A nanobody against an Oceanobacillus HK97 gp10 family protein

The target is an HK97 gp10 family phage protein from Oceanobacillus, possibly a single domain of it. Its site brings together an N-terminal strand, several helices and nearby loops, mixing nonpolar and charged side chains.

Target sequence: MSGFKVTVEGLDKVMNDFSGRGRRAQDRADKVTETYTRKMAIEASGNAPVKTGDLRADIAASPKRLGKASWQYGSTLDYAGIQEFTHRSKKGFIRKSIWDNEADYQRAIKREVAD

Starting nanobody: DVQLVESGGGLVQAGGSLRVSCAASGRTSSVYTMGWFRQAPGKEREFVAAIRLIIILIYYADSVKGRFTISRDSAKNTVYLQMNSLKPEDTAVYYCAADTNKYNDRETTTEGYDYWGQGTQVTVSS

The predicted pose of the binder on its target:
């Protein structure tokens, strides 16, 4: 049983705009992506079922950079995926952090290529 | 209106690999999740894998974890299912599905998807 990984990437959806930009725009996109990844990890940790305190701590500590403007958060704990799909009241705790932030992240990334 | 076209099915020996593809066209900007389901003869259609397309979250059925990988083309709403270490039990028609509901919480069920492809046959011989 594997955990879960959420990958936050702005580059793929704005690639044709972004490819013509200099290093500073790429660095700004990277910073925005880090900010949203850390925000979403905190929210997912807070949404996780209470009885799974190890899960909350694992998610909160999980943000890491995969590459420029590509960041990831998640958990390797076996039961994380089970709780996301089967918990009576807390299923969807991972998806909620995505739902709450996705539009704002897309807007922020698009703004960075316009600047 | 989203159209889905699967390709890449075929016959393969047990232990082998195969990659199936699903190309989405039409109003693809409204697609938030794409998924793969499969249906073996005499069985109900079952979830295989799904991927959210904007902020990426990937799901797998337990029966395929570690053997199958779902991915997407970064420039298009095209998804792939790489199937490794294939078993005769993997024999089925593989269906691509797309969801236009931003808040979908049913990605592992057929009810969570609005649009479906025609399917592609995968046959794994012993």
């Amino acid at each position: 049983m594997s955990g879960f990984k959420v990958t936050v990437e702005g580059l793929d959806k704005v690639m044709n705009d972004f490819s013509g930009r200099g290093r500073r725009a790429q660095d700004r996109a990277d910073k925005v992506t880090e900010t949203y990844t850390r925000k979403m990890a905190i929210e997912a940790s807070g949404n996780a079922p209470v009885k799974t305190g190890d899960l909350r701590a694992d998610i909160a500590a999980s943000p890491k950079r995969l590459g420029k403007a590509s960041w990831q958060y998640g958990s390797t704990l076996d039961y994380a995926g089970i709780q996301e799909f089967t918990h009576r009241s807390k299923k969807g705790f991972i998806r909620k952090s995505i739902w709450d932030n996705e539009a704002d992240y897309q807007r922020a990334i698009k703004r960075e290529v316009a600047d | 209106d989203v159209q889905l076209v699967e390709s890449g099915g075929g016959l393969v020996q047990a232990g082998g690999s195969l990659r199936v593809s699903c190309a989405a066209s039409g109003r693809t900007s409204s697609v938030y999740t794409m998924g793969w389901f499969r249906q073996a003869p005499g069985k109900e259609r079952e979830f295989v894998a799904a991927i959210r397309l904007i902020i990426i979250l990937i799901y797998y059925a337990d029966s395929v974890k570690g053997r199958f990988t779902i991915s997407r083309d970064s420039a298009k709403n095209t998804v792939y299912l790489q199937m490794n270490s294939l078993k005769p039990e993997d024999t089925a028609v593989y269906y691509c599905a797309a969801d236009t509901n931003k808040y979908n919480d049913r990605e592992t069920t057929t009810e969570g998807y609005d649009y479906w492809g025609q399917g592609t046959q995968v046959t794994v011989s012993s």

Numbering runs sequentially along each chain rather than by an antibody scheme. All structures and binding effects here are computed, and none is an experimental finding.

The nanobody meets the site mainly through CDR2 and CDR3, while its framework Arg72 forms a salt bridge with target Asp12. Each trial mutates the running best, initially the starting design.

The first trial is Tyr59→Ile + Asp105→Glu. In CDR2, Tyr59 lies against target Phe85 and Arg95; in CDR3, Asp105 contacts target Trp99 and makes a backbone hydrogen bond with Arg95. Introduced into this binder, the pair is a roughly neutral change for predicted binding, and is not kept. Ile59 holds only Phe85, but binder Leu57 picks up Arg95, perhaps compensating. Glu105 preserves the aspartate's contacts.

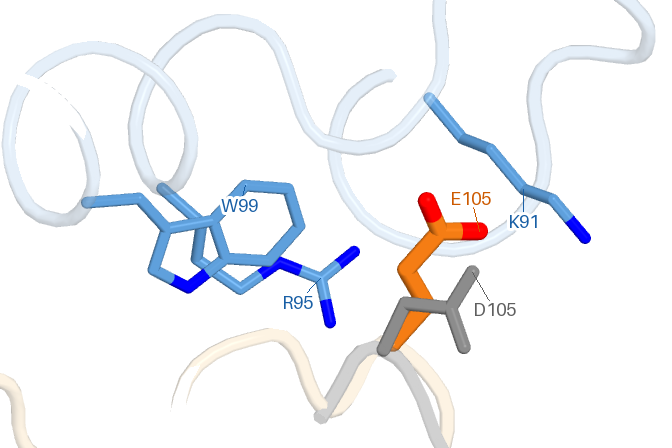
Asp105→Glu beside target Lys91, Arg95 and Trp99, with the old side chain gray, the new one orange and target residues blue. These views use one predicted model apiece and draw its polar contacts as dashes; only those that persist from model to model count as bonds in the text.

Tyr59→Trp + Thr108→Ser alters the same tyrosine and a CDR3 threonine, both touching target Phe85. What this variant does to predicted binding is improve it, and it becomes the running best. Trp59 retains target Phe85 and Arg95, while Ser108 makes no steady contact. The broader indole may cover this surface better, though the two mutations cannot be separated.

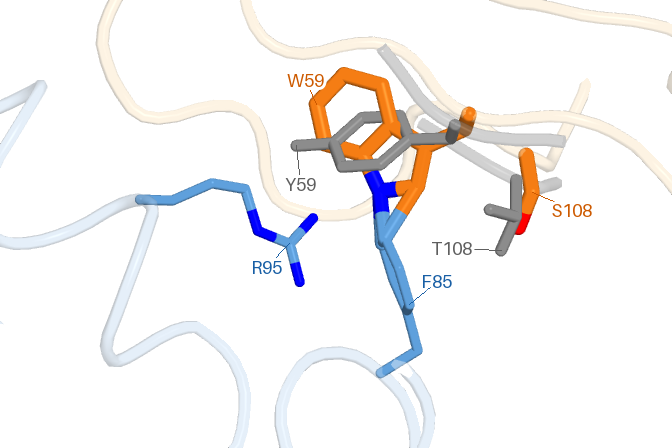
Tyr59→Trp + Thr108→Ser with target Phe85 and Arg95.

In Arg52→Leu + Lys102→Gly, the CDR2 arginine rests on target Ile98 and forms a salt bridge with target Glu102, while the CDR3 lysine contacts target Trp99 and hydrogen-bonds to it through the backbone. Next to the running best, the variant is predicted to bind far worse. No reliable placement emerges. Leucine cannot supply the salt bridge, and glycine may loosen CDR3.

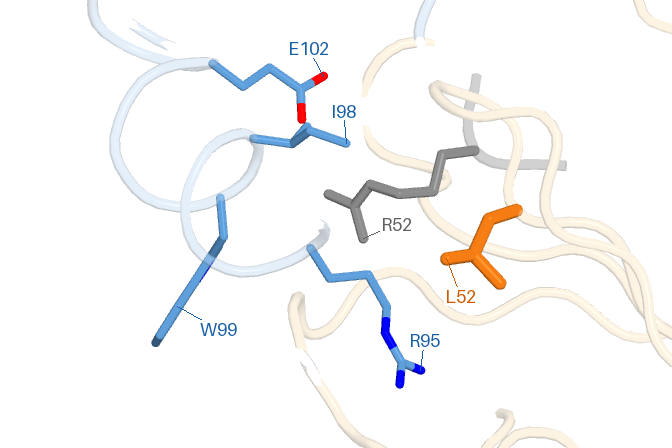
Arg52→Leu near target Arg95, Ile98, Trp99 and Glu102.

Tyr32→Leu + Ile56→Leu changes a CDR1 residue that grazes target Glu102 and a CDR2 residue that touches target Thr7 and Glu9, pairing backbone to backbone with Thr7. These mutations are a setback for modelled binding. Leu32 has no steady contact, and Leu56 keeps Thr7 but loses Glu9. Such small differences leave the cause unclear.

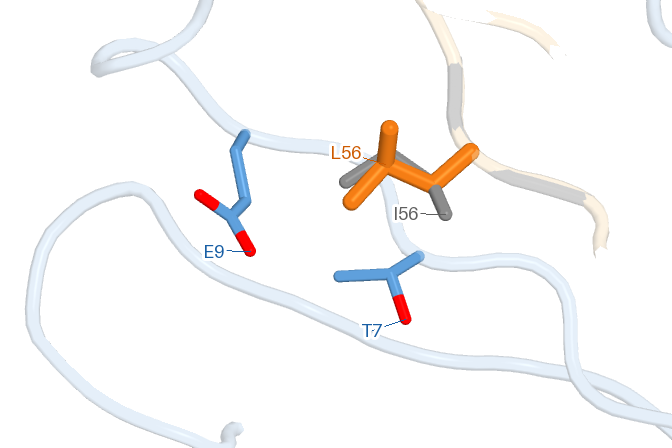
Ile56→Leu with target Thr7 and Glu9.

In Ile58→Leu + Asp105→Phe, the CDR2 isoleucine has no lasting target contact and the aspartate touches target Trp99. The computed effect is to reduce binding. Leu58 still makes no contact, whereas Phe105 adds target Lys91 and Gly92. Extra contact evidently need not help; a carboxylate may suit the neighborhood of target Lys91 and Arg95 better than a ring.

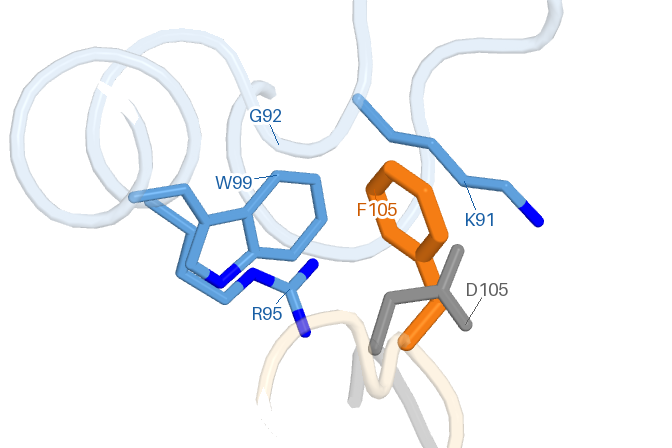
Asp105→Phe among target Lys91, Gly92, Arg95 and Trp99.

Ile55→Val + Ile56→Phe changes CDR2 neighbors. Ile56 lies along target Thr7 and Glu9. Ile55 sits among target Val8, Met40, Ile98, Glu102 and Tyr105, with a backbone hydrogen bond to Glu102. The variant is expected to bind far worse than the running best. Phe56 preserves the old contacts, but Val55 keeps only Val8 and Ile98, suggesting that valine underfills a largely hydrophobic pocket.

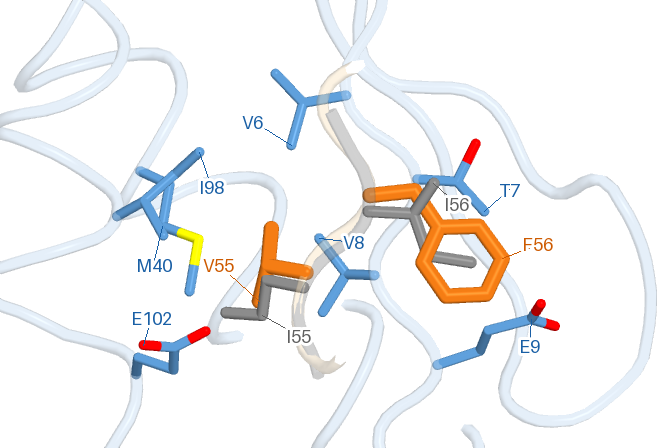
Ile55→Val + Ile56→Phe with target Thr7, Val8, Glu9, Met40, Ile98 and Glu102.

Leu57→Trp + Tyr103→Lys replaces a CDR2 leucine touching target Ile94 and Ile98 and a CDR3 tyrosine touching target Trp99. The pair is a large improvement for predicted binding and is carried forward. Trp57 reaches target Phe4, Phe85 and Arg95, binder Trp59 gains target Gly81, and Lys103 keeps Trp99. An indole bridging aromatic residues from separate parts of the target is a plausible cause, although the lysine may contribute.

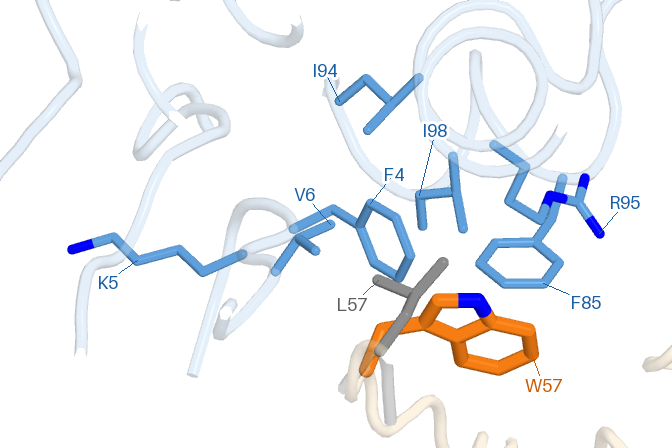
Leu57→Trp amid target Phe4, Phe85, Ile94, Arg95 and Ile98.

In Ile54→Gly + Ser108→Tyr, the CDR2 isoleucine meets target Glu102 and Gln106, and the serine only brushes target Phe85. Relative to the running best, the variant reduces modelled binding. Gly54 hardly reaches Glu102, Tyr108 finds no steady partner, and binder Arg52 loses target Ile98. Glycine may make CDR2 too flexible, or tyrosine may be too bulky.

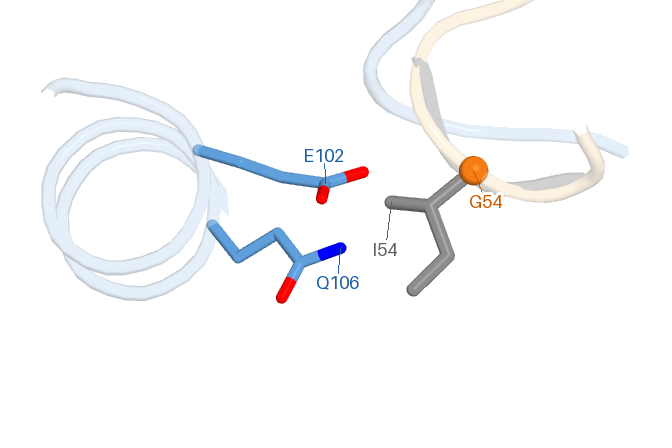
Ile54→Gly beside target Glu102 and Gln106.

Tyr32→Phe + Asp105→Glu involves the tyrosine at the fringe of target Glu102 and the aspartate, now against target Lys91 and Trp99. This variant is predicted to bind far worse. Glu105 loses Lys91, binder Ile55 loses target Val8, and binder Trp57 shifts from target Phe4 toward Glu84, Ile94 and Ile98. Glu105 appeared in a neutral pair earlier, so the missing tyrosine hydroxyl or the changed background may be responsible.

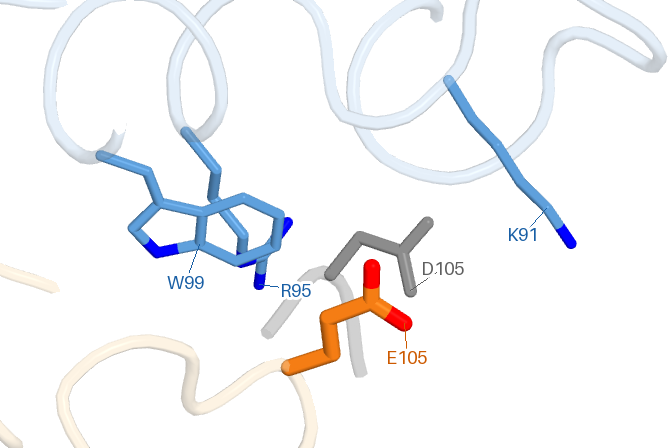
Asp105→Glu with target Lys91, Arg95 and Trp99.

Ile56→Lys + Arg106→Lys changes the isoleucine beside target Thr7 and Glu9 and a CDR3 arginine in faint contact with target Lys91 and Arg95. The pair is a large setback for computed binding. Lys56 keeps the backbone bond to Thr7 but forms no salt bridge with Glu9, and Lys106 has no steady contact. These changes do not explain so large a drop.

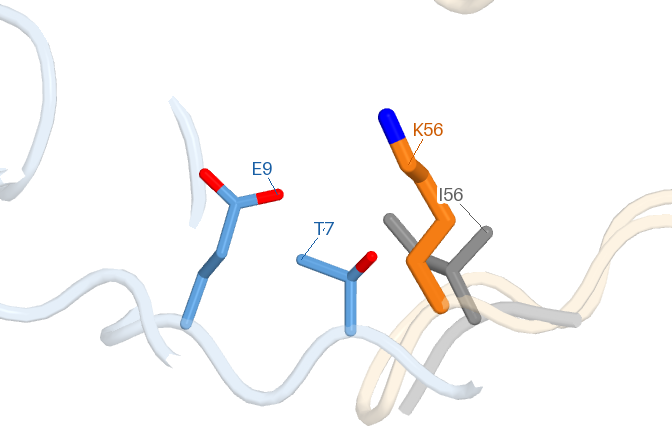
Ile56→Lys near target Thr7 and Glu9.

Tyr32→Arg + Ile55→Val returns to the tyrosine near target Glu102 and the isoleucine in the pocket around target Ile98. The predicted effect is to reduce binding sharply. Arg32 only skims Glu102. Val55 loses target Val8 and Tyr105 and the hydrogen bond, while binder Trp57 leaves target Phe4 and Phe85. The shorter side chain again appears to seat CDR2 poorly, though Arg32 may share the blame.

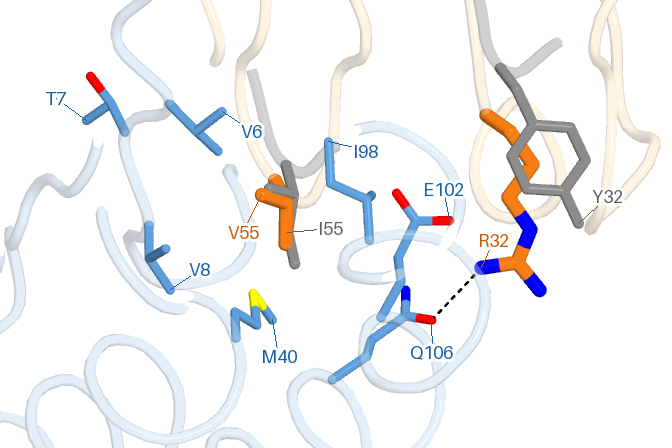
Tyr32→Arg + Ile55→Val with target Val8, Met40, Ile98 and Glu102.

In Ile54→Glu + Ile56→Met, the first isoleucine touches target Glu102 and Gln106, and the second target Thr7 and Glu9. Next to the running best, the variant is predicted to bind better, and takes its place. Glu54 makes only glancing contacts. Met56 keeps the backbone bond and lies against Thr7 instead of Glu9, while binder Ile55 loses target Tyr105. The contacts offer no clear explanation, though flexible methionine may fit the strand well.

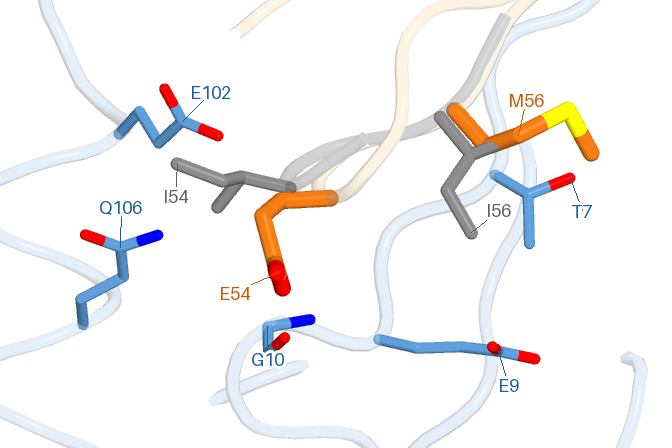
Ile54→Glu + Ile56→Met with target Thr7, Glu9, Glu102 and Gln106.

Arg52→Asn + Asn104→Val replaces the partner of target Glu102 and a CDR3 asparagine lightly touching target Arg95 and Trp99. Introduced into this binder, the pair is a large setback for predicted binding. The complex has no dependable arrangement. Asparagine is short and uncharged, so the missing salt bridge is again a suspect.

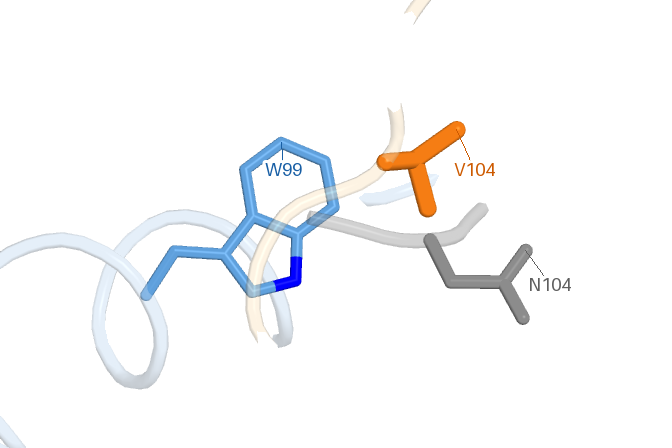
Asn104→Val near target Trp99, with the variant laid onto the earlier design's pose.

Arg52→Ser + Ile55→Val alters two residues that both contact target Ile98 and Glu102. What the variant does to modelled binding is reduce it greatly. Ser52 makes no steady contact, and Val55 loses target Met40 and the hydrogen bond. Binder Glu54 now lies close to target Glu102, where the like charges probably repel without the arginine to offset them.

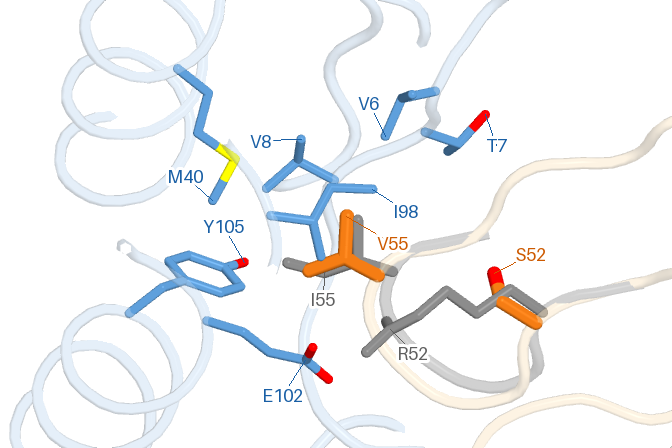
Arg52→Ser + Ile55→Val with target Val8, Met40, Ile98 and Glu102.

In Asn104→Pro + Asp105→Asn, the asparagine skirts target Arg95 and Trp99, and the aspartate rests on Trp99. The variant is expected to bind far worse. Pro104 takes over the Trp99 contact, Asn105 only brushes target Lys91 and Arg95, and binder Arg52 loses target Ile98. Proline may distort CDR3, and losing a negative charge near basic residues may add to the cost.

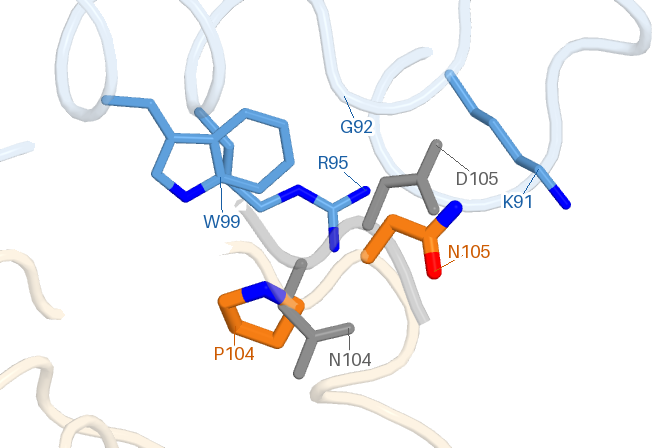
Asn104→Pro + Asp105→Asn beside target Lys91, Arg95 and Trp99.

Ile55→Tyr + Trp59→Phe changes the pocket isoleucine and the tryptophan covering target Gly81, Ile82 and Phe85. The pair is a setback for computed binding. Phe59 keeps those partners. Tyr55 reaches target Tyr105 and hydrogen-bonds to Gln106, but gives up Met40 and the backbone bond to Glu102. The ring may fit the pocket less well than isoleucine.

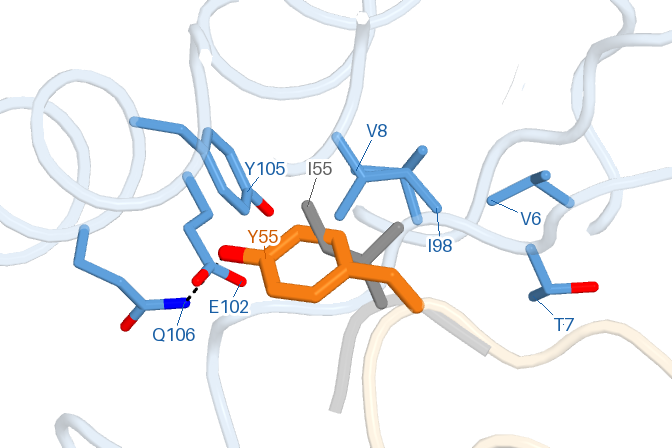
Ile55→Tyr among target Val8, Ile98, Glu102, Tyr105 and Gln106.

In Glu107→Trp + Ser108→Leu, the CDR3 glutamate forms a salt bridge with target Arg95 and the serine lies at the edge of target Phe85. Relative to the running best, predicted binding falls steeply. No trustworthy binding position is found. The likely reasons are the lost charge pair and added bulk.

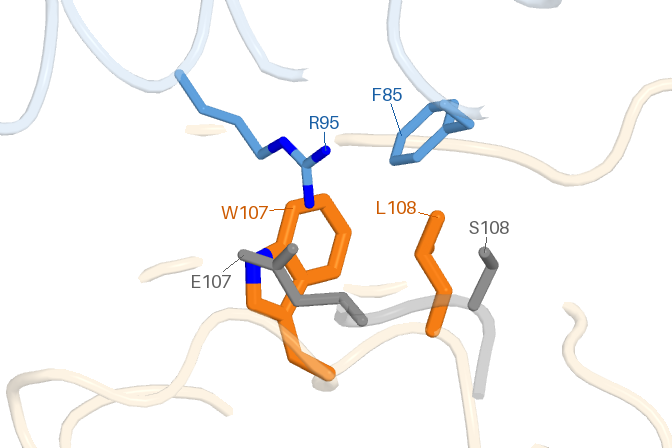
Glu107→Trp + Ser108→Leu near target Phe85 and Arg95.

The best design overall carries Ile54→Glu + Ile56→Met + Leu57→Trp + Tyr59→Trp + Tyr103→Lys + Thr108→Ser. It is predicted to bind far better than the start, with a confidently modelled interface.

Final sequence: DVQLVESGGGLVQAGGSLRVSCAASGRTSSVYTMGWFRQAPGKEREFVAAIRLEIMWIWYADSVKGRFTISRDSAKNTVYLQMNSLKPEDTAVYYCAADTNKKNDRESTTEGYDYWGQGTQVTVSS

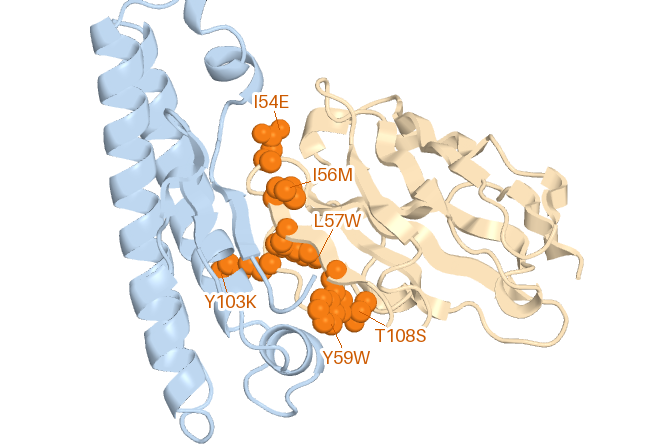
The final complex, with the target pale blue, the binder pale orange and side chains that differ from the start as orange spheres.

Because mutations came in pairs, each preference is an inference. The predictions favor a hydrophobic CDR2 core: Ile55 in the pocket of target Val8, Met40 and Ile98, Met56 pairing its backbone with target Thr7, and tryptophans at 57 and 59 around target Phe85. They favor complementary charges nearby, with binder Arg52, Glu107 and Arg72 facing target Glu102, Arg95 and Asp12, respectively, and binder Lys103 and Asp105 against target Trp99. On the binder, they argue against removing Arg52 or Glu107, shortening or enlarging Ile55, uncharged residues at 105, bulk at 108, and replacing Tyr32 or Asn104 despite their faint contacts.